The target was a transcription regulator AsnC/Lrp ligand binding domain-containing protein.

Target sequence: MVRAVVLVMLEQQTFEDATKINKIPGVTDGYLVFGHYDYVAFLDVPGLEKVGQIADRIQKLGFVRYVETLIER

Starting nanobody, numbered sequentially like the target: EVQLVESGGGLVQAGGSLRLSCAASGFEFSLYRMGWYRQAPGKQRVVVASIGPDGENWYPDSVKGRFTISRDNAKNTVYLQMNSLKPEDTAVYYCAKKSDDPPLKTHWGQGTQVTVSS

Predicted starting complex, target first:
Amino acid sequence: MVRAVVLVMLEQQTFEDATKINKIPGVTDGYLVFGHYDYVAFLDVPGLEKVGQIADRIQKLGFVRYVETLIER
Amino acid sequence: EVQLVESGGGLVQAGGSLRLSCAASGFEFSLYRMGWYRQAPGKQRVVVASIGPDGENWYPDSVKGRFTISRDNAKNTVYLQMNSLKPEDTAVYYCAKKSDDPPLKTHWGQGTQVTVSS
Repeated sequence: MVRAVVLVMLEQQTFEDATKINKIPGVTDGYLVFGHYDYVAFLDVPGLEKVGQIADRIQKLGFVRYVETLIER
Repeated sequence: EVQLVESGGGLVQAGGSLRLSCAASGFEFSLYRMGWYRQAPGKQRVVVASIGPDGENWYPDSVKGRFTISRDNAKNTVYLQMNSLKPEDTAVYYCAKKSDDPPLKTHWGQGTQVTVSS
């Protein structure tokens, strides 16, 4: 299993939609945060390919501006 | 140079419909997320529709079921069909090209005015 964090910037006035990110299979948890990013999603998945697929899926959500992925070493 | 030119705005009575168009040039249109945003006087510019390169779309609840975004990659054009218009939909509507790389620069058109009378 590979653990990763996806940092998410949201569109203006879309913070209520962020809970939809937690419904994506492989996302184990997520929180609204203050800072340069608005939401943090935690992933626990079988491999690095799946991390990329989930990050791509999150970035394609219409209320998401941008994602950055951090993978556990 | 990225260029986005909106058209199709105007005055319409409540309950009416309008179709906005955005002609895009200066980039590989088919690769990018496009969106429609609106801004009423004194308010923030907010997203009302978003469409990805693969055609996946998203709407906030305030317009869901009334607005439809679409794209024609052969014509480098994105559309917004607006139905069942309400006075609260009155705003300047902007077409946007989204960047997926830092810096996250959004390119905007000049906007088109939509006015919905009661």

Every structure here was modelled, and every judgment of binding is a prediction drawn from the modelled interface, not a measurement.

The first design made the replacements D100->E/L104->I in the nanobody's CDR3. Neither old residue had contacts that could be assigned, because the starting nanobody could not be placed reliably on the target. The pair was predicted to be neutral, and the starting sequence remained the working design. I104 rested against target Y66, while E100 found no lasting partner. A new hydrophobic contact thus brought no clear net gain.

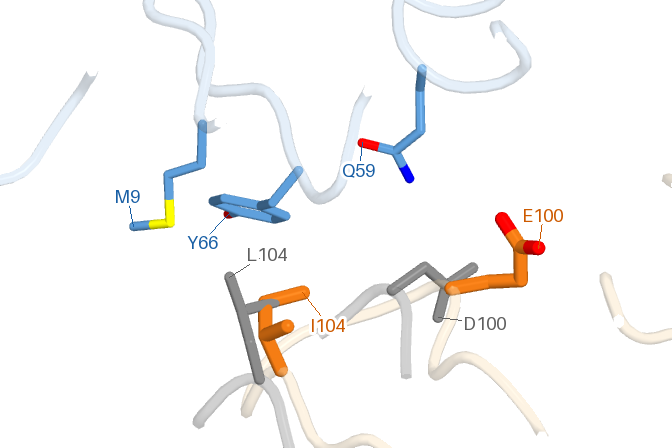
L104->I and D100->E near target M9, Q59 and Y66, with old side chains in gray, new ones in orange and target residues in blue. In every panel, a dashed line is a polar contact in that particular model; the discussion ignores those that don't recur across predictions.

Next came R33->W/W58->Y, in CDR1 and CDR2 respectively, where the original contacts were likewise unknown. Predicted affinity decreased. This nanobody also lacked a dependable placement, so no contact explains the decline.

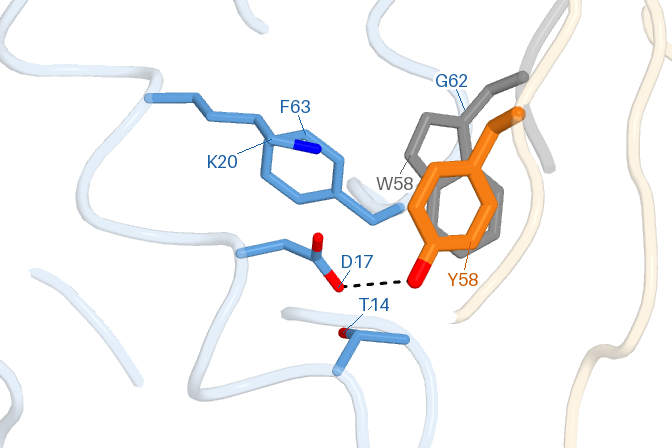
W58->Y beside target T14, D17, K20, G62 and F63.

R33->G/K98->G/D100->I/P102->I removed long basic side chains from CDR1 and CDR3 and put isoleucines into CDR3, all at positions with no established partners. The design scored below the starting sequence. Its position on the target remained uncertain, and the loss could not be traced to any one replacement.

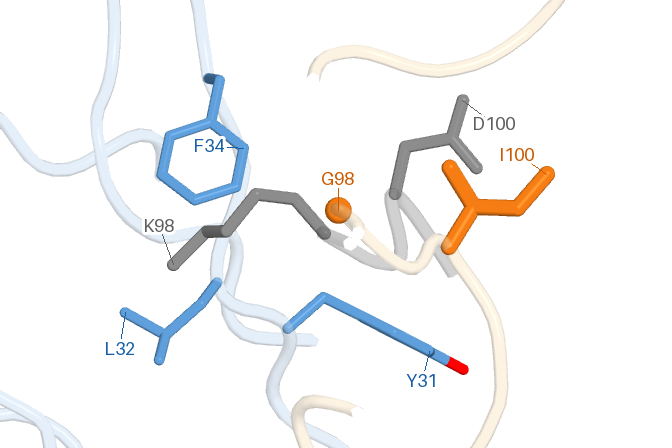
D100->I and K98->G near target Y31, L32 and F34, with the old binder laid onto the new pose.

R33->I/L104->E exchanged a charge for a branched hydrocarbon in CDR1 and did the reverse in CDR3, again with no known contacts to lose. Computed binding went up, and this became the working design. The nanobody now had a defined position, with I33 against target K60 and E104 making no persistent contact. Isoleucine may have suited the hydrocarbon stretch of the lysine, although its contribution could not be separated from that of E104.

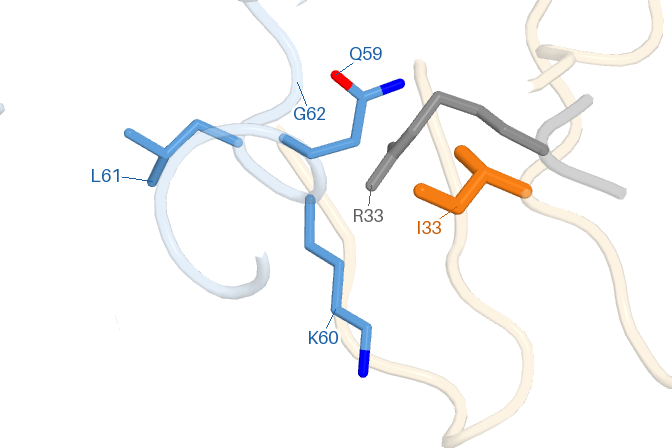
R33->I alongside target Q59, K60, L61 and G62.

In I33->R/P102->Q, the isoleucine lying against target K60 reverted to arginine, and a CDR3 proline that grazed target Y66 became glutamine. The combination was predicted to impair binding and was dropped. R33 hydrogen-bonded to the K60 backbone, while Q102 had no regular partner. Binder K98 gained a salt bridge with target E11 but lost its hydrogen bonds to the backbone of Q59, L61 and V64, possibly an unfavorable trade.

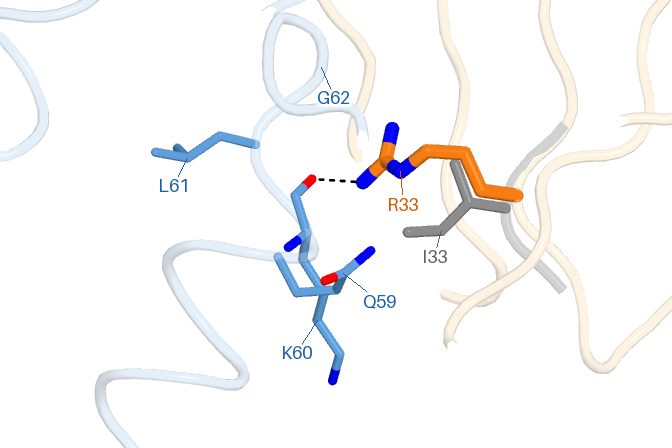
I33->R with the target stretch from Q59 to G62.

K98->A/T106->V altered two polar CDR3 residues. K98 had hydrogen-bonded to the target backbone at Q59, L61 and V64, and T106 to target R65. Predicted affinity decreased sharply, and the nanobody no longer had a reliable placement. Neither new side chain can form hydrogen bonds, so the design probably lost polar anchors around the place where a target helix gives way to a loop.

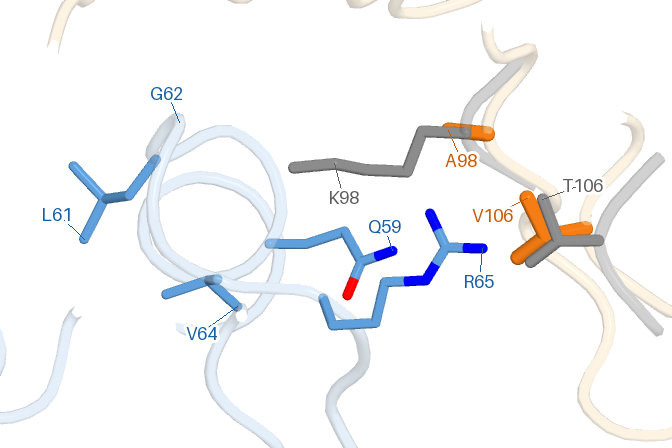
K98->A and T106->V laid onto the earlier design's pose, near target Q59, L61, G62, V64 and R65.

The replacements W58->Y/K98->W changed the same backbone-binding lysine, along with the CDR2 tryptophan that lay against target G62 and F63. This design scored far below the working design. No trustworthy complex emerged. A rigid indole is probably a poor substitute for lysine's flexible, charged tip among backbone carbonyls, though the smaller ring at 58 may also have contributed.

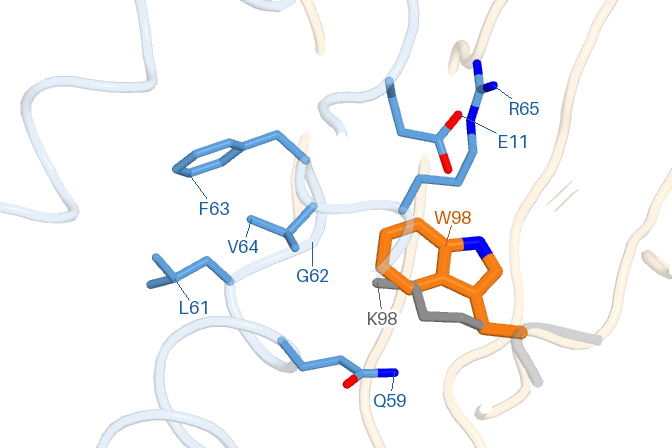
K98->W among target E11, Q59 and L61 through R65.

W58->E/P103->Q put polar side chains at two packing positions: W58 had covered target G62 and F63, and P103 in CDR3 had nestled against target M9, R65 and Y66. The pair was predicted to be strongly deleterious. The binding arrangement became uncertain, plausibly because both loops gave up nonpolar contact at once.

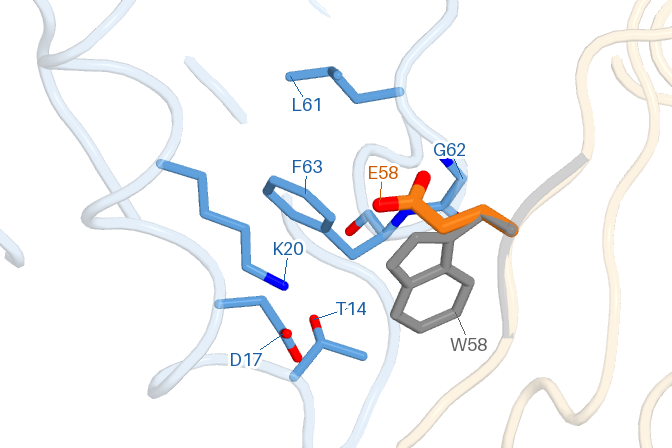
W58->E laid onto the earlier design's pose, with target T14, D17, K20 and L61 through F63.

I33->R/G52->N again replaced the isoleucine touching target K60, this time together with a CDR2 glycine that had no consistent contact. Predicted affinity increased, making this the new working design. R33 hydrogen-bonded to the target backbone at Q59, V64 and R65, and N52 to the backbone at K60. Binder E56 gained a salt bridge with target R57, while binder K98 exchanged its earlier backbone bonds for one to G62 and a salt bridge with E11. The same arginine had accompanied a decline when paired with P102->Q, so its value seemed to depend on context. Perhaps N52, by occupying K60, let it reach farther along the loop.

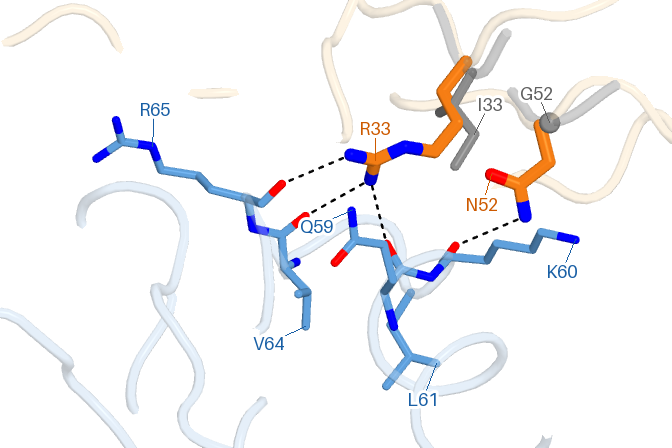
I33->R and G52->N facing target Q59, K60, L61, V64 and R65.

K98->R/D100->Q/P102->Q/P103->W reworked CDR3. K98 had been engaging target E11 and the G62 backbone, D100 lay against Q59, P102 lay against Y66, and P103 by now had no stable contact. The set was predicted to be beneficial and was carried into the working design. R98 kept the lysine's partners and added the V64 backbone, while Q102 stayed against Y66 and hydrogen-bonded to target Y37. Binder R33 also picked up the L61 backbone. Q100 only brushed Q59, and W103 had no lasting partner. The richer hydrogen bonding is a likely explanation, though no replacement was tested alone.

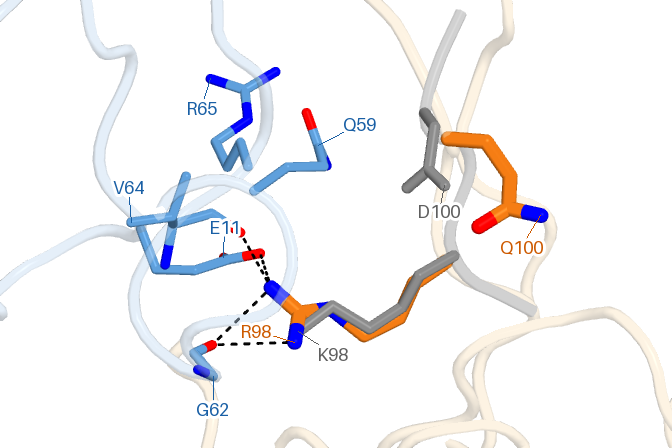
K98->R and D100->Q near target E11, Q59, G62, V64 and R65.

S50->I/Q102->H enlarged a CDR2 serine touching target G62 and replaced the glutamine that engaged target Y37 and Y66. Computed binding went down steeply. I50 and H102 preserved the packing, but the bond to Y37 disappeared. Hydrogen bonds from binder R33 to R65, Q44 to Q12 and R98 to G62 were also lost, and R98 came close to the like-charged target R65. New bonds from R33 to the K60 backbone and Q100 to Q59 evidently did not compensate. Extra bulk at 50 may have disturbed the fit around the loop.

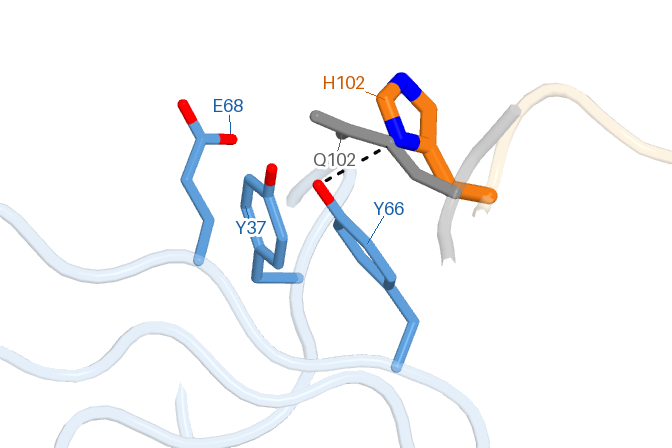
Q102->H beside target Y37, Y66 and E68.

R33->F/N52->H introduced rings where R33 had bonded to the target backbone at Q59, L61, V64 and R65, and N52 at K60. The design was predicted to impair binding severely. Both rings merely leaned on K60. Binder S50 gained a bond to the G62 backbone, but binder Q44 lost its bond to Q12, and E56 its salt bridge with R57. Packing appeared to be a poor replacement for backbone hydrogen bonds here.

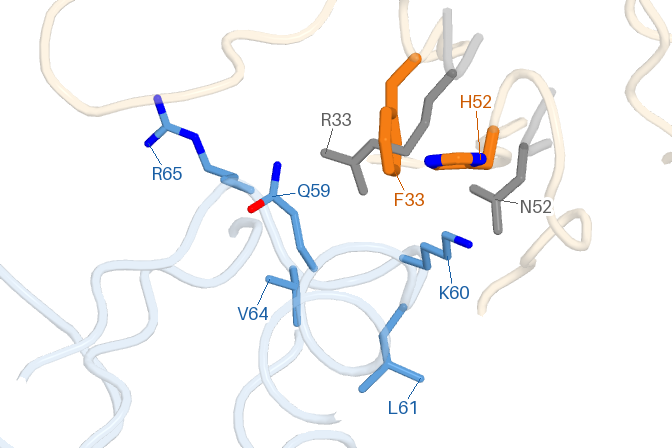
R33->F and N52->H with target Q59, K60, L61, V64 and R65.

R33->Y/R98->Y/Q100->H/Q102->Y placed aromatic residues at both backbone-binding arginines, at the glutamine skimming target Q59 and at the glutamine contacting target Y37 and Y66. It scored far below the working design and could not be positioned with confidence. Removing both guanidinium groups, including the charge paired with target E11, was a plausible cause.

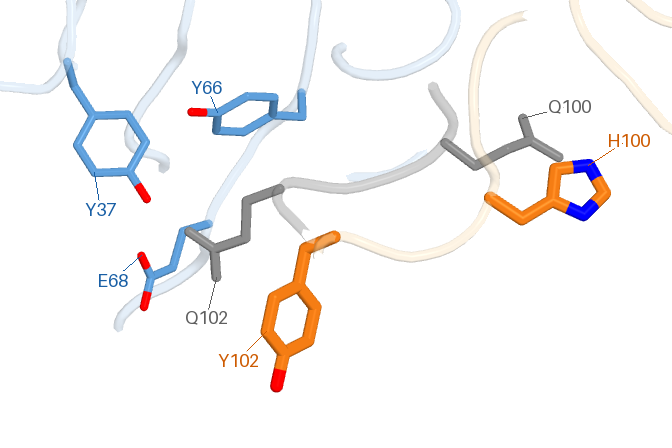
Q102->Y and Q100->H laid onto the earlier design's pose, near target Y37, Y66 and E68.

With R33->Y/E56->D, the CDR1 arginine that spanned the target loop's backbone became tyrosine, and the CDR2 glutamate paired with target R57 was shortened. There was a large decrease in predicted affinity. Y33 sat against K60, and D56 had no dependable partner. Binder N52 and R98 lost their backbone bonds to K60 and G62 respectively, although S50 gained one to G62. Aspartate kept the charge but probably lacked the reach, and tyrosine did not reproduce arginine's hydrogen bonds.

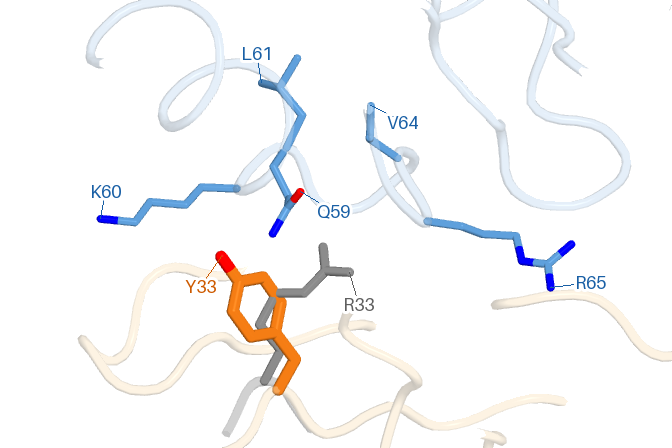
R33->Y next to target Q59, K60, L61, V64 and R65.

R33->Y/E56->D/W58->Y/Q102->P combined that pair with replacements of the tryptophan on target G62 and F63 and the glutamine on target Y37 and Y66. Computed binding went down by a wide margin. The model gave no credible placement, so the likely cause, weakened contacts in all three CDRs, could only be inferred.

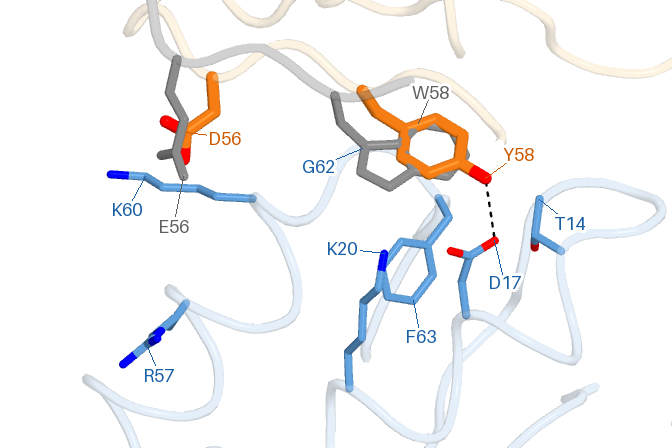
W58->Y and E56->D near target T14, D17, K20, R57, K60, G62 and F63.

In R33->M/W58->Y/Q102->R/K105->R, the old residues had held the target loop's backbone (R33), G62 and F63 (W58), and Y37 and Y66 (Q102), while K105 in CDR3 had no regular contact. The set was predicted to be highly deleterious. Y58 kept the tryptophan's partners, touched target T14 and D17, and hydrogen-bonded to D17. R102 stayed on Y66 and formed a salt bridge with target E68, while R105 remained unengaged. M33, however, only lay against K60 and G62, and binder N52 and Q44 lost bonds to K60 and Q13. The added contacts apparently mattered less than the lost hydrogen bonds.

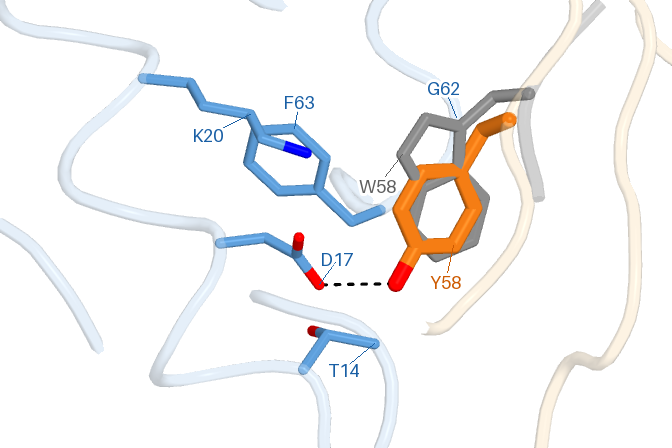
W58->Y among target T14, D17, K20, G62 and F63.

N52->D/Q102->P replaced the amides that hydrogen-bonded to the target's K60 backbone and to its Y37. Predicted affinity decreased greatly. D52 made no sustained contact, and P102 retained only the packing on Y66. Binder R33 traded the R65 backbone for that of K60, and binder Q44 let go of Q12 and Q13. Although aspartate resembles asparagine in shape, its carboxylate cannot donate a hydrogen bond to a carbonyl, which may explain part of the loss.

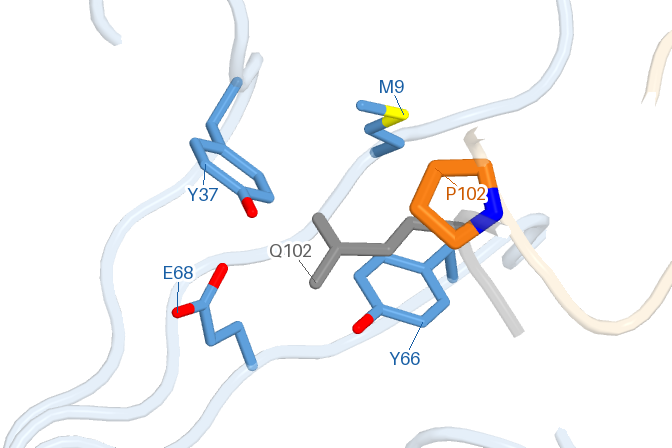
Q102->P near target M9, Y37, Y66 and E68.

R33->F/E56->D/W58->Y/Q102->P revisited the residues contacting, in turn, the target loop's backbone, R57, the G62 and F63 patch, and the Y37 and Y66 pair. The design scored far below the working design. F33 rested on K60, D56 lost the salt bridge, and P102 touched only Y66. Y58 lay against D17, G62 and F63 and hydrogen-bonded to D17. Binder S50 bonded to the G62 backbone and binder D54 paired with K60, but binder D61 approached the similarly charged target D17. Once more, new contacts seemed unable to make up for the polar ones removed.

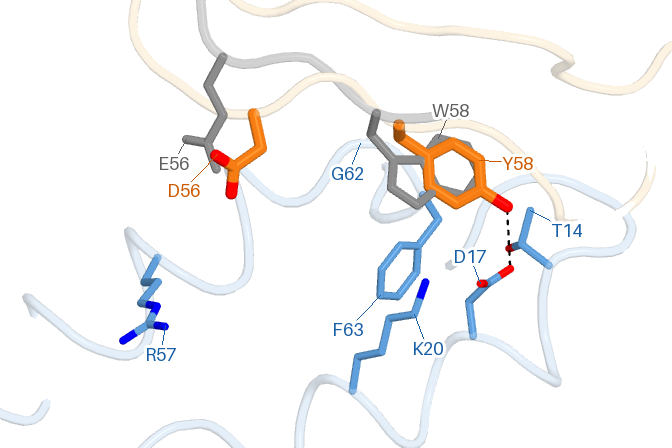
W58->Y and E56->D with target T14, D17, K20, R57, G62 and F63.

The best design overall carried G52->N/K98->R/D100->Q/P102->Q/P103->W/L104->E, with the original R33 restored. It scored far above the starting nanobody, and its interface was predicted with moderate confidence.

Final sequence: EVQLVESGGGLVQAGGSLRLSCAASGFEFSLYRMGWYRQAPGKQRVVVASINPDGENWYPDSVKGRFTISRDNAKNTVYLQMNSLKPEDTAVYYCAKRSQDQWEKTHWGQGTQVTVSS

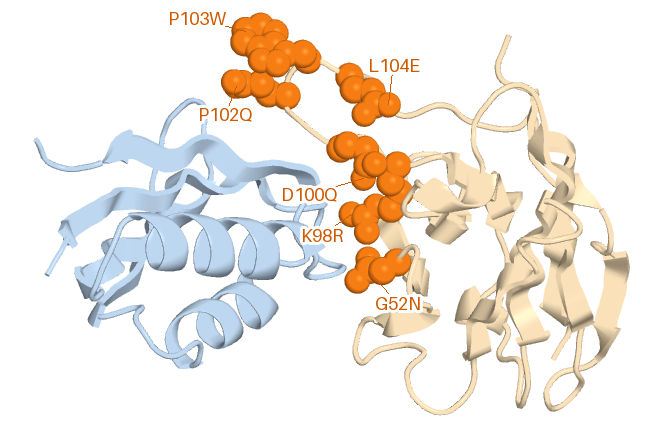
The whole final complex, with the target in pale blue, the binder in pale orange and side chains that differ from the start as orange spheres.

Taken together, the predictions favored a binder that donated hydrogen bonds to the target backbone from Q59 to R65, where a helix ends and a loop leads into a strand. Arginines at binder positions 33 and 98, with asparagine at 52, filled that role, and R98 also paired with target E11. Around them, the favored design had a glutamate at 56 long enough to reach target R57, a small serine at 50 against G62, a tryptophan at 58 over G62 and F63, and a glutamine at 102 engaging target Y37 and Y66. The binder's framework residues Y37, Q44, V46 and V47 met the target loop from E11 to Q13 but were never varied, and positions 100, 103 and 104 made little or no final contact.

The predictions disfavored designs with aromatic residues or methionine at 33, a nonbasic residue at 98, aspartate or histidine at 52, a shorter acid at 56, isoleucine at 50, or substitutes for W58 and Q102. Because replacements always came in groups, each of these preferences remained an inference. The most consistent pattern was that, once the backbone hydrogen bonds from R33 and N52 were in place, no contact added elsewhere rescued the predicted binding of a design that disrupted them.